Researcher: The target is the small ribosomal subunit protein eS12 from Caenorhabditis elegans: MSDAGGDVQVAPAAVAQGPMDKEGALRAVLRAAHHADGLAKGLHETCKALDKREAHFCVLAENCDEPQYVKLVETLCAEHQIPLIKVADKKIIGEYCGLCKYDKEGKARKVVGCSSAVVTNWGNEEQGRAILTDYFASKN

The starting nanobody is: QLQLVESGGGLVQAGGSMRLSCAASGSVSGFLMGWHRQAPGKQRELVAAIYGRIKVYDDSVKGRFTISRDNTKNTVYLQMNSLKVEDTAVYYCARSDFSDGEYKYWGQGTQVTVSS

Predicted structure:
């Protein structure tokens, strides 16, 4: 069986990106979705995307100022069977969604917090997508 | 600019009922609508919210309060039953419309006072 010790480890050698963890996968996928115009940002757009069944997954901040809106998003995700990944801080989502400015050194500045986002188009981030898909499968 | 006008507040005895209304100058259909309240000396807190068929409530009001809406009248309601003194607050209607962050349109509020 080719999966015994020989999984999809045949990564392109030309892609010299170190190991990608779950957080790195999320960052890469949100960036790719943003560039593909496949990113619904904020609670209102999140609810619309979830209700229309356009969502591949939802990301939600644990420090949302209004906990009852968190309950609403969780309920919508469960009702529509949309995977949900939580992050600690809404500024993480804001940065990954591009709601910031970048200085000359590439550091994010003036980050606007974003309590939730939905990916409606994965874009072209294959490695990050695979990692998140495996994560969502393990959580079910 | 969207305007939200709350009405229906007033004085009520503990154990009584009251219905609040929020008249919107624009559509409430397809938006995340909410009722919030602010008691004296406390921070404003979400009481109930509605989006599509989904309704959520703060634990302190679950089973006693019901949020609903009438899309033809662009109006959102909060039915409050089995009222308690601790429900005394200014009640505000809100709509979430932001795309880059959390942002709400707010009404001016309506006072609800529950006497023992």
């Amino acid at each position: 069986m080719s999966d015994a010790g020989g999984d999809v480890q045949v990564a392109p050698a030309a892609v010299a990106q170190g190991p990608m963890d779950k957080e790195g996968a999320l960052r890469a996928v949100l960036r790719a979705a943003h560039h593909a115009d496949g990113l619904a940002k904020g609670l209102h757009e999140t609810c619309k995307a979830l209700d229309k069944r356009e969502a591949h997954f939802c990301v939600l901040a644990e420090n949302c100022d209004e906990p009852q809106y968190v309950k609403l998003v969780e309920t919508l995700c469960a009702e529509h069977q949309i995977p949900l990944i939580k992050v600690a801080d809404k500024k993480i989502i804001g940065e990954y969604c591009g709601l910031c400015k970048y200085d000359k050194e590439g550091k994010a500045r003036k980050v606007v917090g974003c309590s939730s986002a939905v990916v409606t188009n994965w874009g072209n981030e294959e490695q990050g997508r695979a990692i998140l898909t495996d994560y969502f499968a393990s959580k079910n | 600019q969207l305007q939200l006008v709350e009405s229906g507040g007033g004085l009520v005895q503990a154990g009584g009922s009251m219905r609040l209304s929020c008249a919107a100058s624009g559509s409430v259909s397809g938006f995340l609508m909410g009722w919030h309240r602010q008691a004296p000396g406390k921070q404003r807190e979400l009481v109930a919210a509605i989006y599509g068929r989904i309704k959520v409530y703060d634990d302190s009001v679950k089973g006693r309060f019901t949020i609903s809406r009438d899309n033809t009248k662009n109006t959102v309601y909060l039915q409050m039953n089995s009222l308690k003194v601790e429900d005394t607050a200014v009640y505000y209607c809100a709509r979430s419309d932001f795309s880059d962050g959390e942002y709400k349109y707010w009404g001016q509020g309506t006072q609800v006072t529950v006497s023992s």

How does it sit?

Modeller: All structures and outcomes here are computed, not measured. Numbering runs sequentially along each chain, without an antibody scheme. In CDR2, Tyr51, Ile54 and Val56 surround target Leu72 on a helical surface. Binder Leu32 meets target Tyr69 and Leu72, and binder Phe98 meets target Leu43. The binder's Arg53 and Asp59 form salt bridges with target Glu79 and Lys71, respectively.

Researcher: What do V56A, S99G and D100G do?

Modeller: They are predicted to impair binding. Binder Val56 lies against target Gln68, Lys71 and Leu72. Alanine probably covers less, but the new pose is uncertain, and the glycines may contribute.

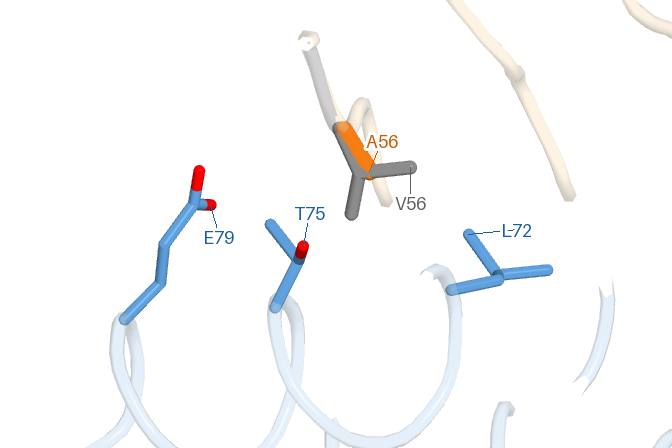
V56A near target Leu72, Thr75 and Glu79, with the old binder overlaid on the new pose, the old side chain gray, the new orange and target residues blue. Dashes in these pictures mark polar contacts in a single prediction; only those that persist from model to model count as bonds in the text.

Researcher: And S96P with S99G and D100G?

Modeller: Predicted binding is about unchanged. Binder Ser96 only grazes target Tyr69, whereas proline rests against it and target Leu43. Losing the salt bridge to target Lys71 may offset that.

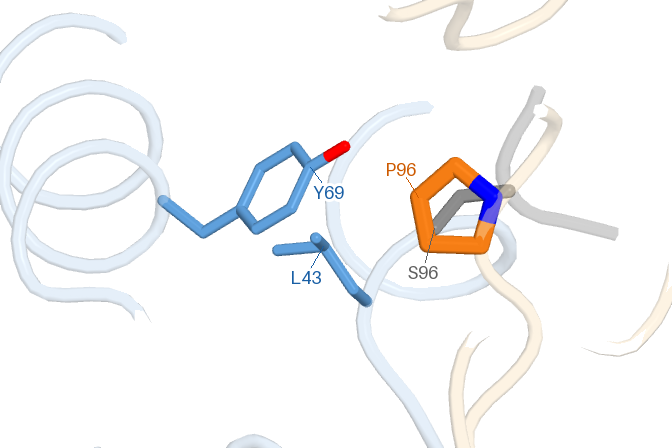
S96P beside target Leu43 and Tyr69.

Researcher: What about L32W, Y57Q and E102Y?

Modeller: This variant is predicted to impair binding. Tryptophan may be too bulky where binder Leu32 meets target Tyr69 and Leu72, though no reliable pose supports blaming one edit.

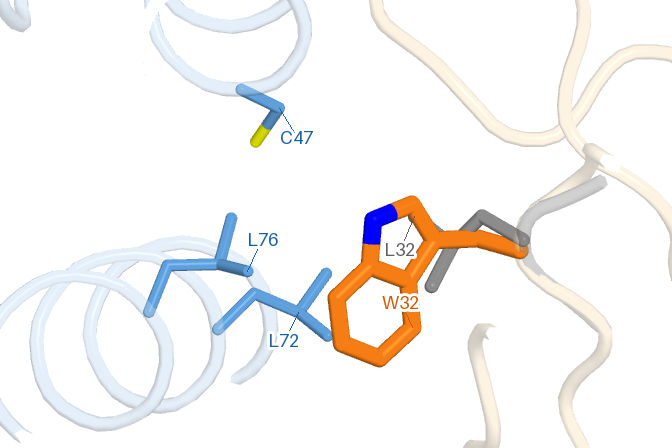
L32W near target Cys47, Leu72 and Leu76, old binder overlaid.

Researcher: G30Y, E102N and K104F?

Modeller: They leave predicted binding much the same. Binder Glu102 sits near the similarly charged target Asp65, yet this combination gains nothing from neutralizing it. The new contacts are uncertain.

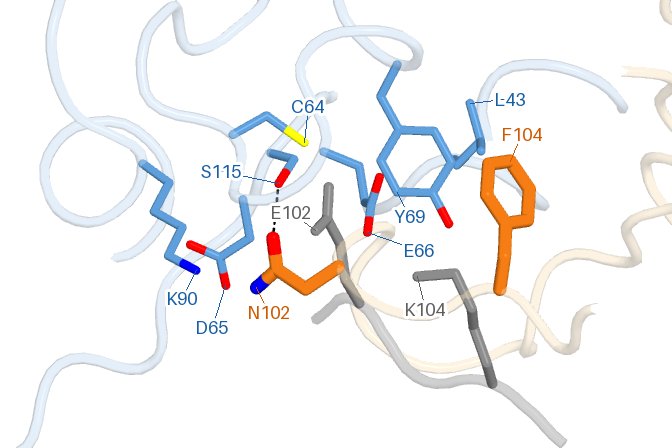
E102N and K104F near target Leu43, Asp65, Glu66 and Tyr69.

Researcher: How do L32F, I54Q and D58N fare?

Modeller: Together they are predicted to impair binding. Binder Ile54 contacts target Leu72, Thr75 and Leu76, a largely nonpolar patch that may suit glutamine poorly. The pose is too doubtful to confirm this.

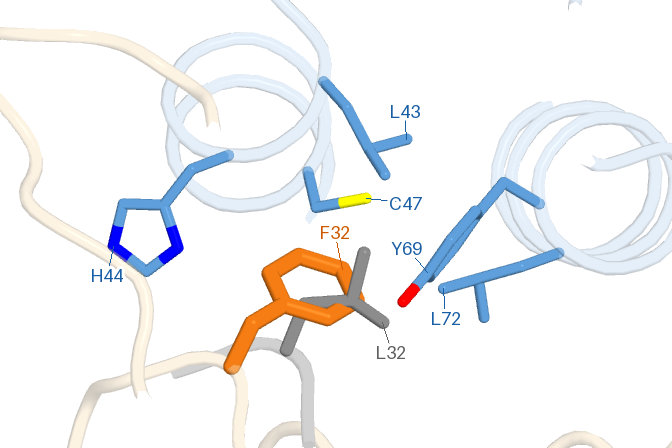
L32F near target Leu43, Tyr69 and Leu72.

Researcher: D58E, S99N and K104N?

Modeller: These are predicted to impair binding too. Binder Asp58 hydrogen-bonds to target Gln68, while the other two lack steady partners. Longer glutamate might misplace that bond, but the pose is unresolved.

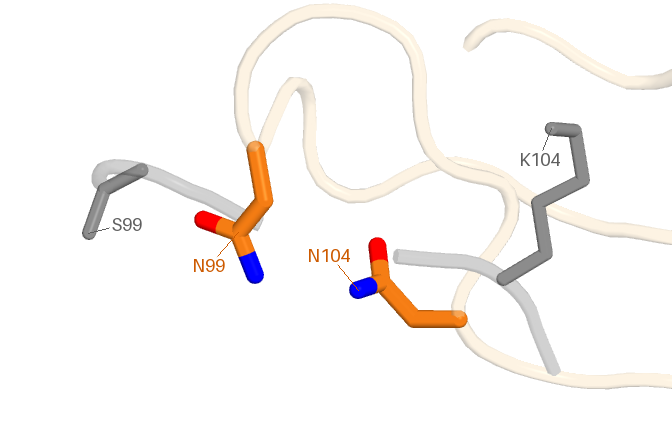
K104N and S99N, old binder overlaid.

Researcher: And I54N, D58Q and S99N?

Modeller: The prediction is impaired binding, with no dependable pose. A polar amide again replaces isoleucine beside target Leu72 and Leu76, although the residue bonding to target Gln68 also changes.

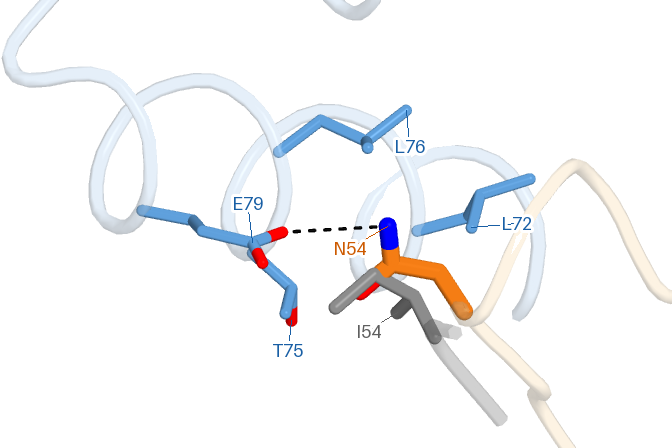
I54N near target Leu72, Thr75, Leu76 and Glu79.

Researcher: What of D58A, D100S and K104M?

Modeller: Modelled binding holds roughly steady. Alanine gives up the hydrogen bond to target Gln68, while binder Met104 reaches target Tyr69 and binder Ser99 bonds to target Glu45. The lost bond therefore seems replaceable.

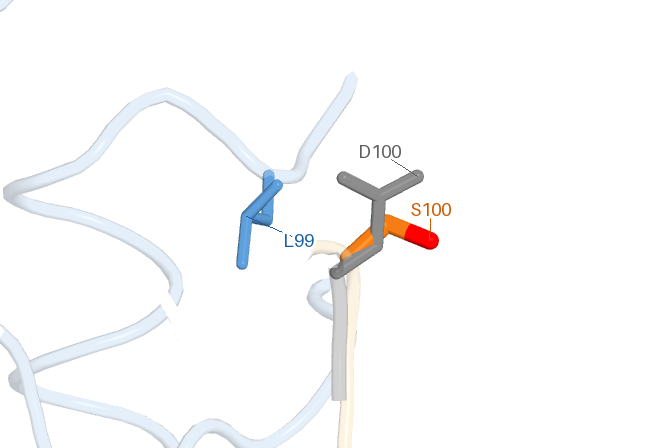
D100S beside target Leu99.

Researcher: D100T alone?

Modeller: It is predicted to impair binding. Binder Asp100 skims the target loop from Val112 to Cys114. Branched threonine may fit awkwardly there, though its placement is uncertain.

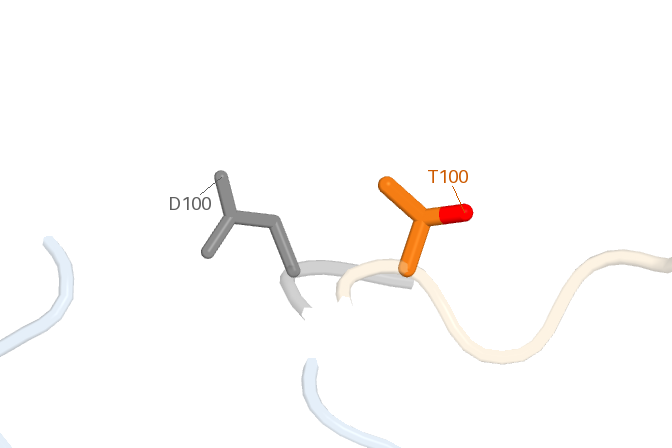
D100T, old binder overlaid.

Researcher: And G30S?

Modeller: Little change in binding is predicted. Binder Gly30 only brushes target His44, and serine's contacts cannot be assigned. The starting sequence remains the working design.

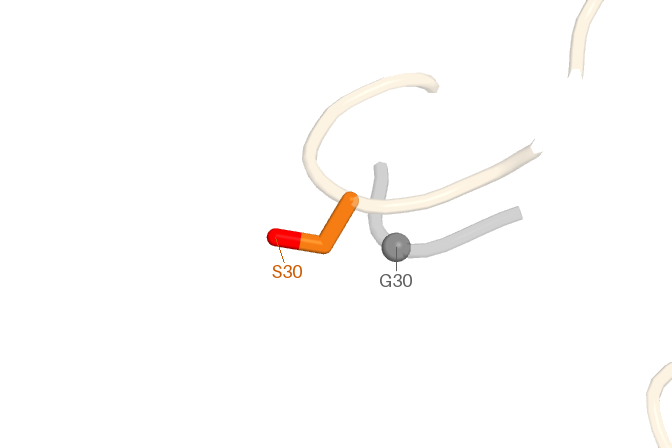
G30S in close-up.

Researcher: What happens with I54V, S96L and E102D?

Modeller: They are predicted to improve binding, giving a new working design. Valine preserves the contacts with target Leu72, Thr75 and Leu76. Unlike serine, binder Leu96 settles against target Leu43 and Tyr69, and its backbone bonds to target His44. Binder Asp102 no longer lies near target Asp65, and framework His36 engages target Tyr69. Both added packing and reduced repulsion could help.

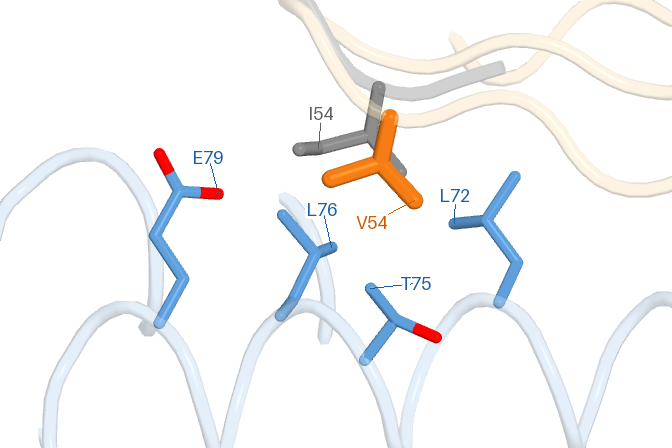
I54V beside target Leu72, Thr75, Leu76 and Glu79.

Researcher: From there, G30Q, L96M and D97Q?

Modeller: That set is predicted to impair binding. Methionine still reaches target Leu43 and Tyr69, but the backbone bond to target His44 disappears, and both glutamines merely graze that histidine. Losing binder Lys104's salt bridge to target Glu66 may also matter.

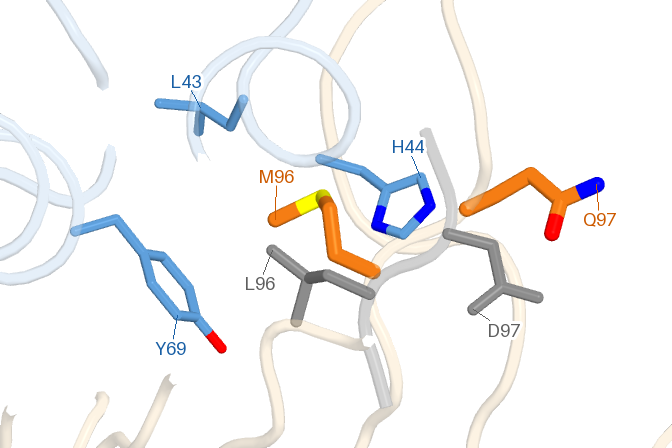
L96M and D97Q near target Leu43, His44 and Tyr69.

Researcher: Y57T, L96N and S99V?

Modeller: They are predicted to impair binding severely. Asparagine is plausibly a poor substitute for leucine against target Leu43 and Tyr69, but three edits and an unreliable pose leave the cause open.

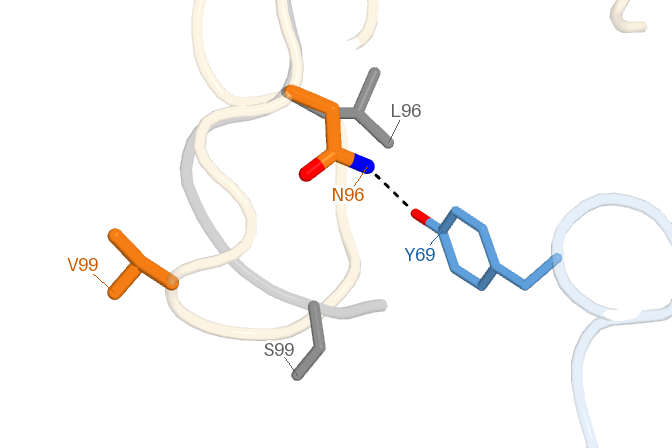
L96N and S99V with target Tyr69, old binder overlaid.

Researcher: What about S99G by itself?

Modeller: It is predicted to improve binding and is kept. Serine brushes target Gly42, while glycine has no steady partner. The salt bridge to target Lys71 returns and the backbone bond to target His44 goes. Contacts explain little here; glycine may let CDR3 bend more easily.

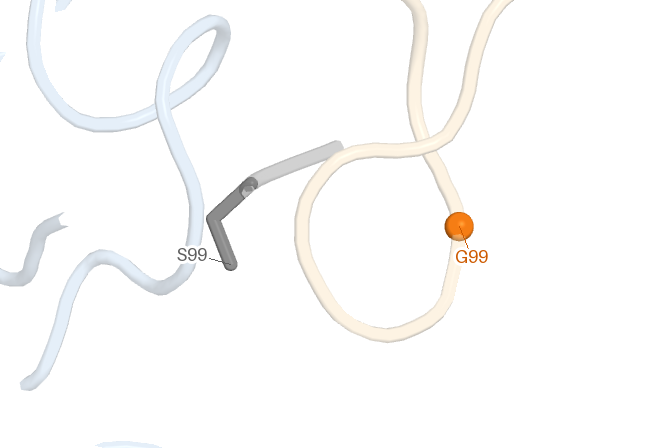
S99G, old binder overlaid.

Researcher: And F31Y, F98E and D100G?

Modeller: This variant is predicted to improve binding and becomes the working design. Binder Tyr31 and Glu98 both retain contact with target His44. Binder Gly100 trades packing against target Leu99 for light contacts that include target Gly42 and Cys114, while binder Gly99's backbone bonds to target Glu45. The loop may nestle closer, though no single edit can be credited.

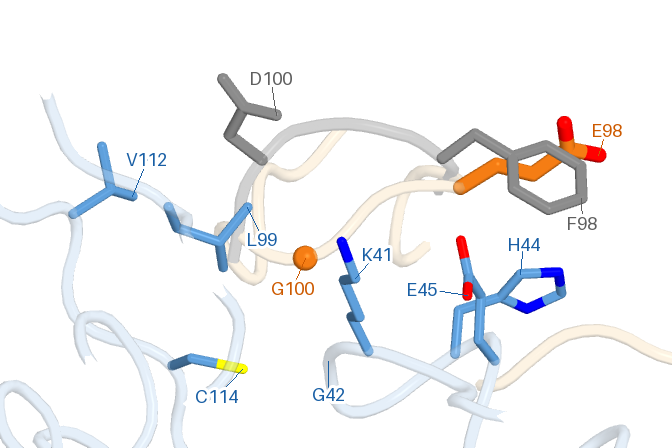
D100G and F98E near target Gly42, His44, Glu45, Leu99 and Cys114.

Researcher: D97E?

Modeller: It is predicted to improve binding and carries forward. Either side chain only grazes target His44, so the contacts do not explain the gain.

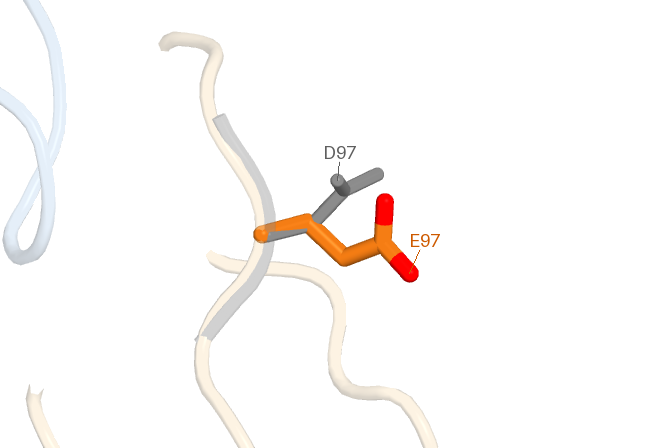
D97E in close-up.

Researcher: How about A49I, G101V and D102M?

Modeller: They are predicted to impair binding greatly. In the working design, binder Asp102 now hydrogen-bonds to the backbones of target Leu43 and Ser115, and to that serine's side chain. Methionine cannot replace those bonds. It and binder Ile49 both press against target Tyr69, while binder His36 loses its hold there, suggesting crowding.

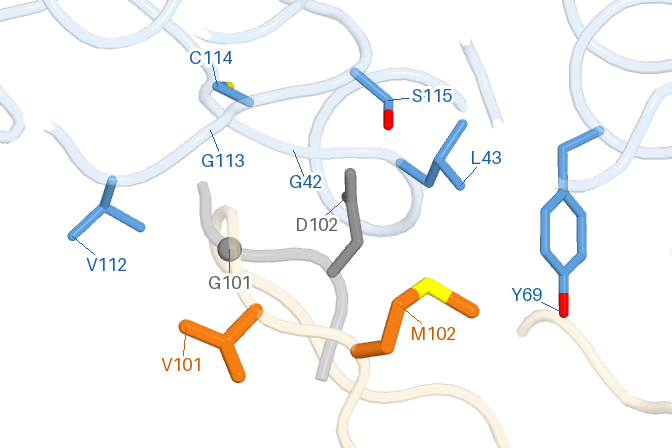
D102M and G101V near target Leu43, Tyr69, Val112 and Ser115.

Researcher: And G100L?

Modeller: This edit is predicted to impair binding sharply. Glycine lies lightly against target Lys41, Gly42, Leu99 and Gly113 through Ser115, whereas leucine only brushes target Val112. Its bulk probably pushes the binder loop out of a tight space.

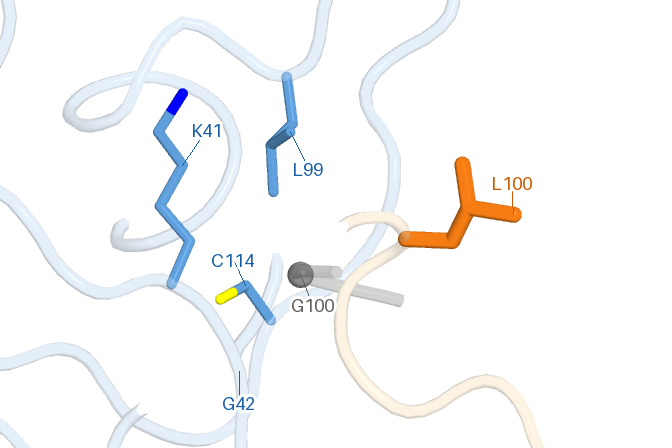
G100L near target Lys41, Gly42, Leu99 and Cys114.

Researcher: Which design comes out best overall?

Modeller: The one carrying F31Y, I54V, S96L, D97E, F98E, S99G, D100G and E102D. It has a confidently modelled interface and is predicted to bind far better than the start: QLQLVESGGGLVQAGGSMRLSCAASGSVSGYLMGWHRQAPGKQRELVAAIYGRVKVYDDSVKGRFTISRDNTKNTVYLQMNSLKVEDTAVYYCARLEEGGGDYKYWGQGTQVTVSS

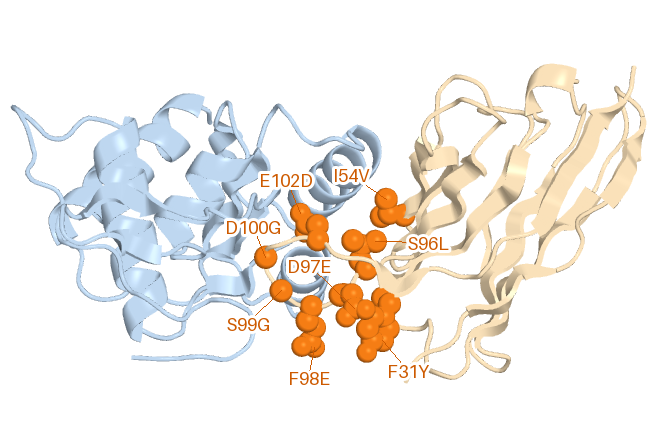
The final complex, target pale blue and binder pale orange, with changed side chains as orange spheres.

Researcher: So what does this target want from a binder?

Modeller: The predictions favor nonpolar cover around target Leu72 and Leu76, supplied by binder Leu32, Tyr51, Val54 and Val56. Around target Tyr69, they favor binder Leu46, Leu96, a small Ala49 and a hydrogen-bonding His36, with binder Lys104 pairing with target Glu66. In CDR3, they favor glycines at 99 and 100, glutamate at 97, and an aspartate at 102 that bonds to target Leu43 and Ser115.

The clearest thing to avoid is a branched or bulky side chain at binder position 100. Combined edits also argue, less directly, against polar amides at binder positions 54 and 96, aromatic rings at 32, and added hydrophobic bulk at 49, 101 and 102.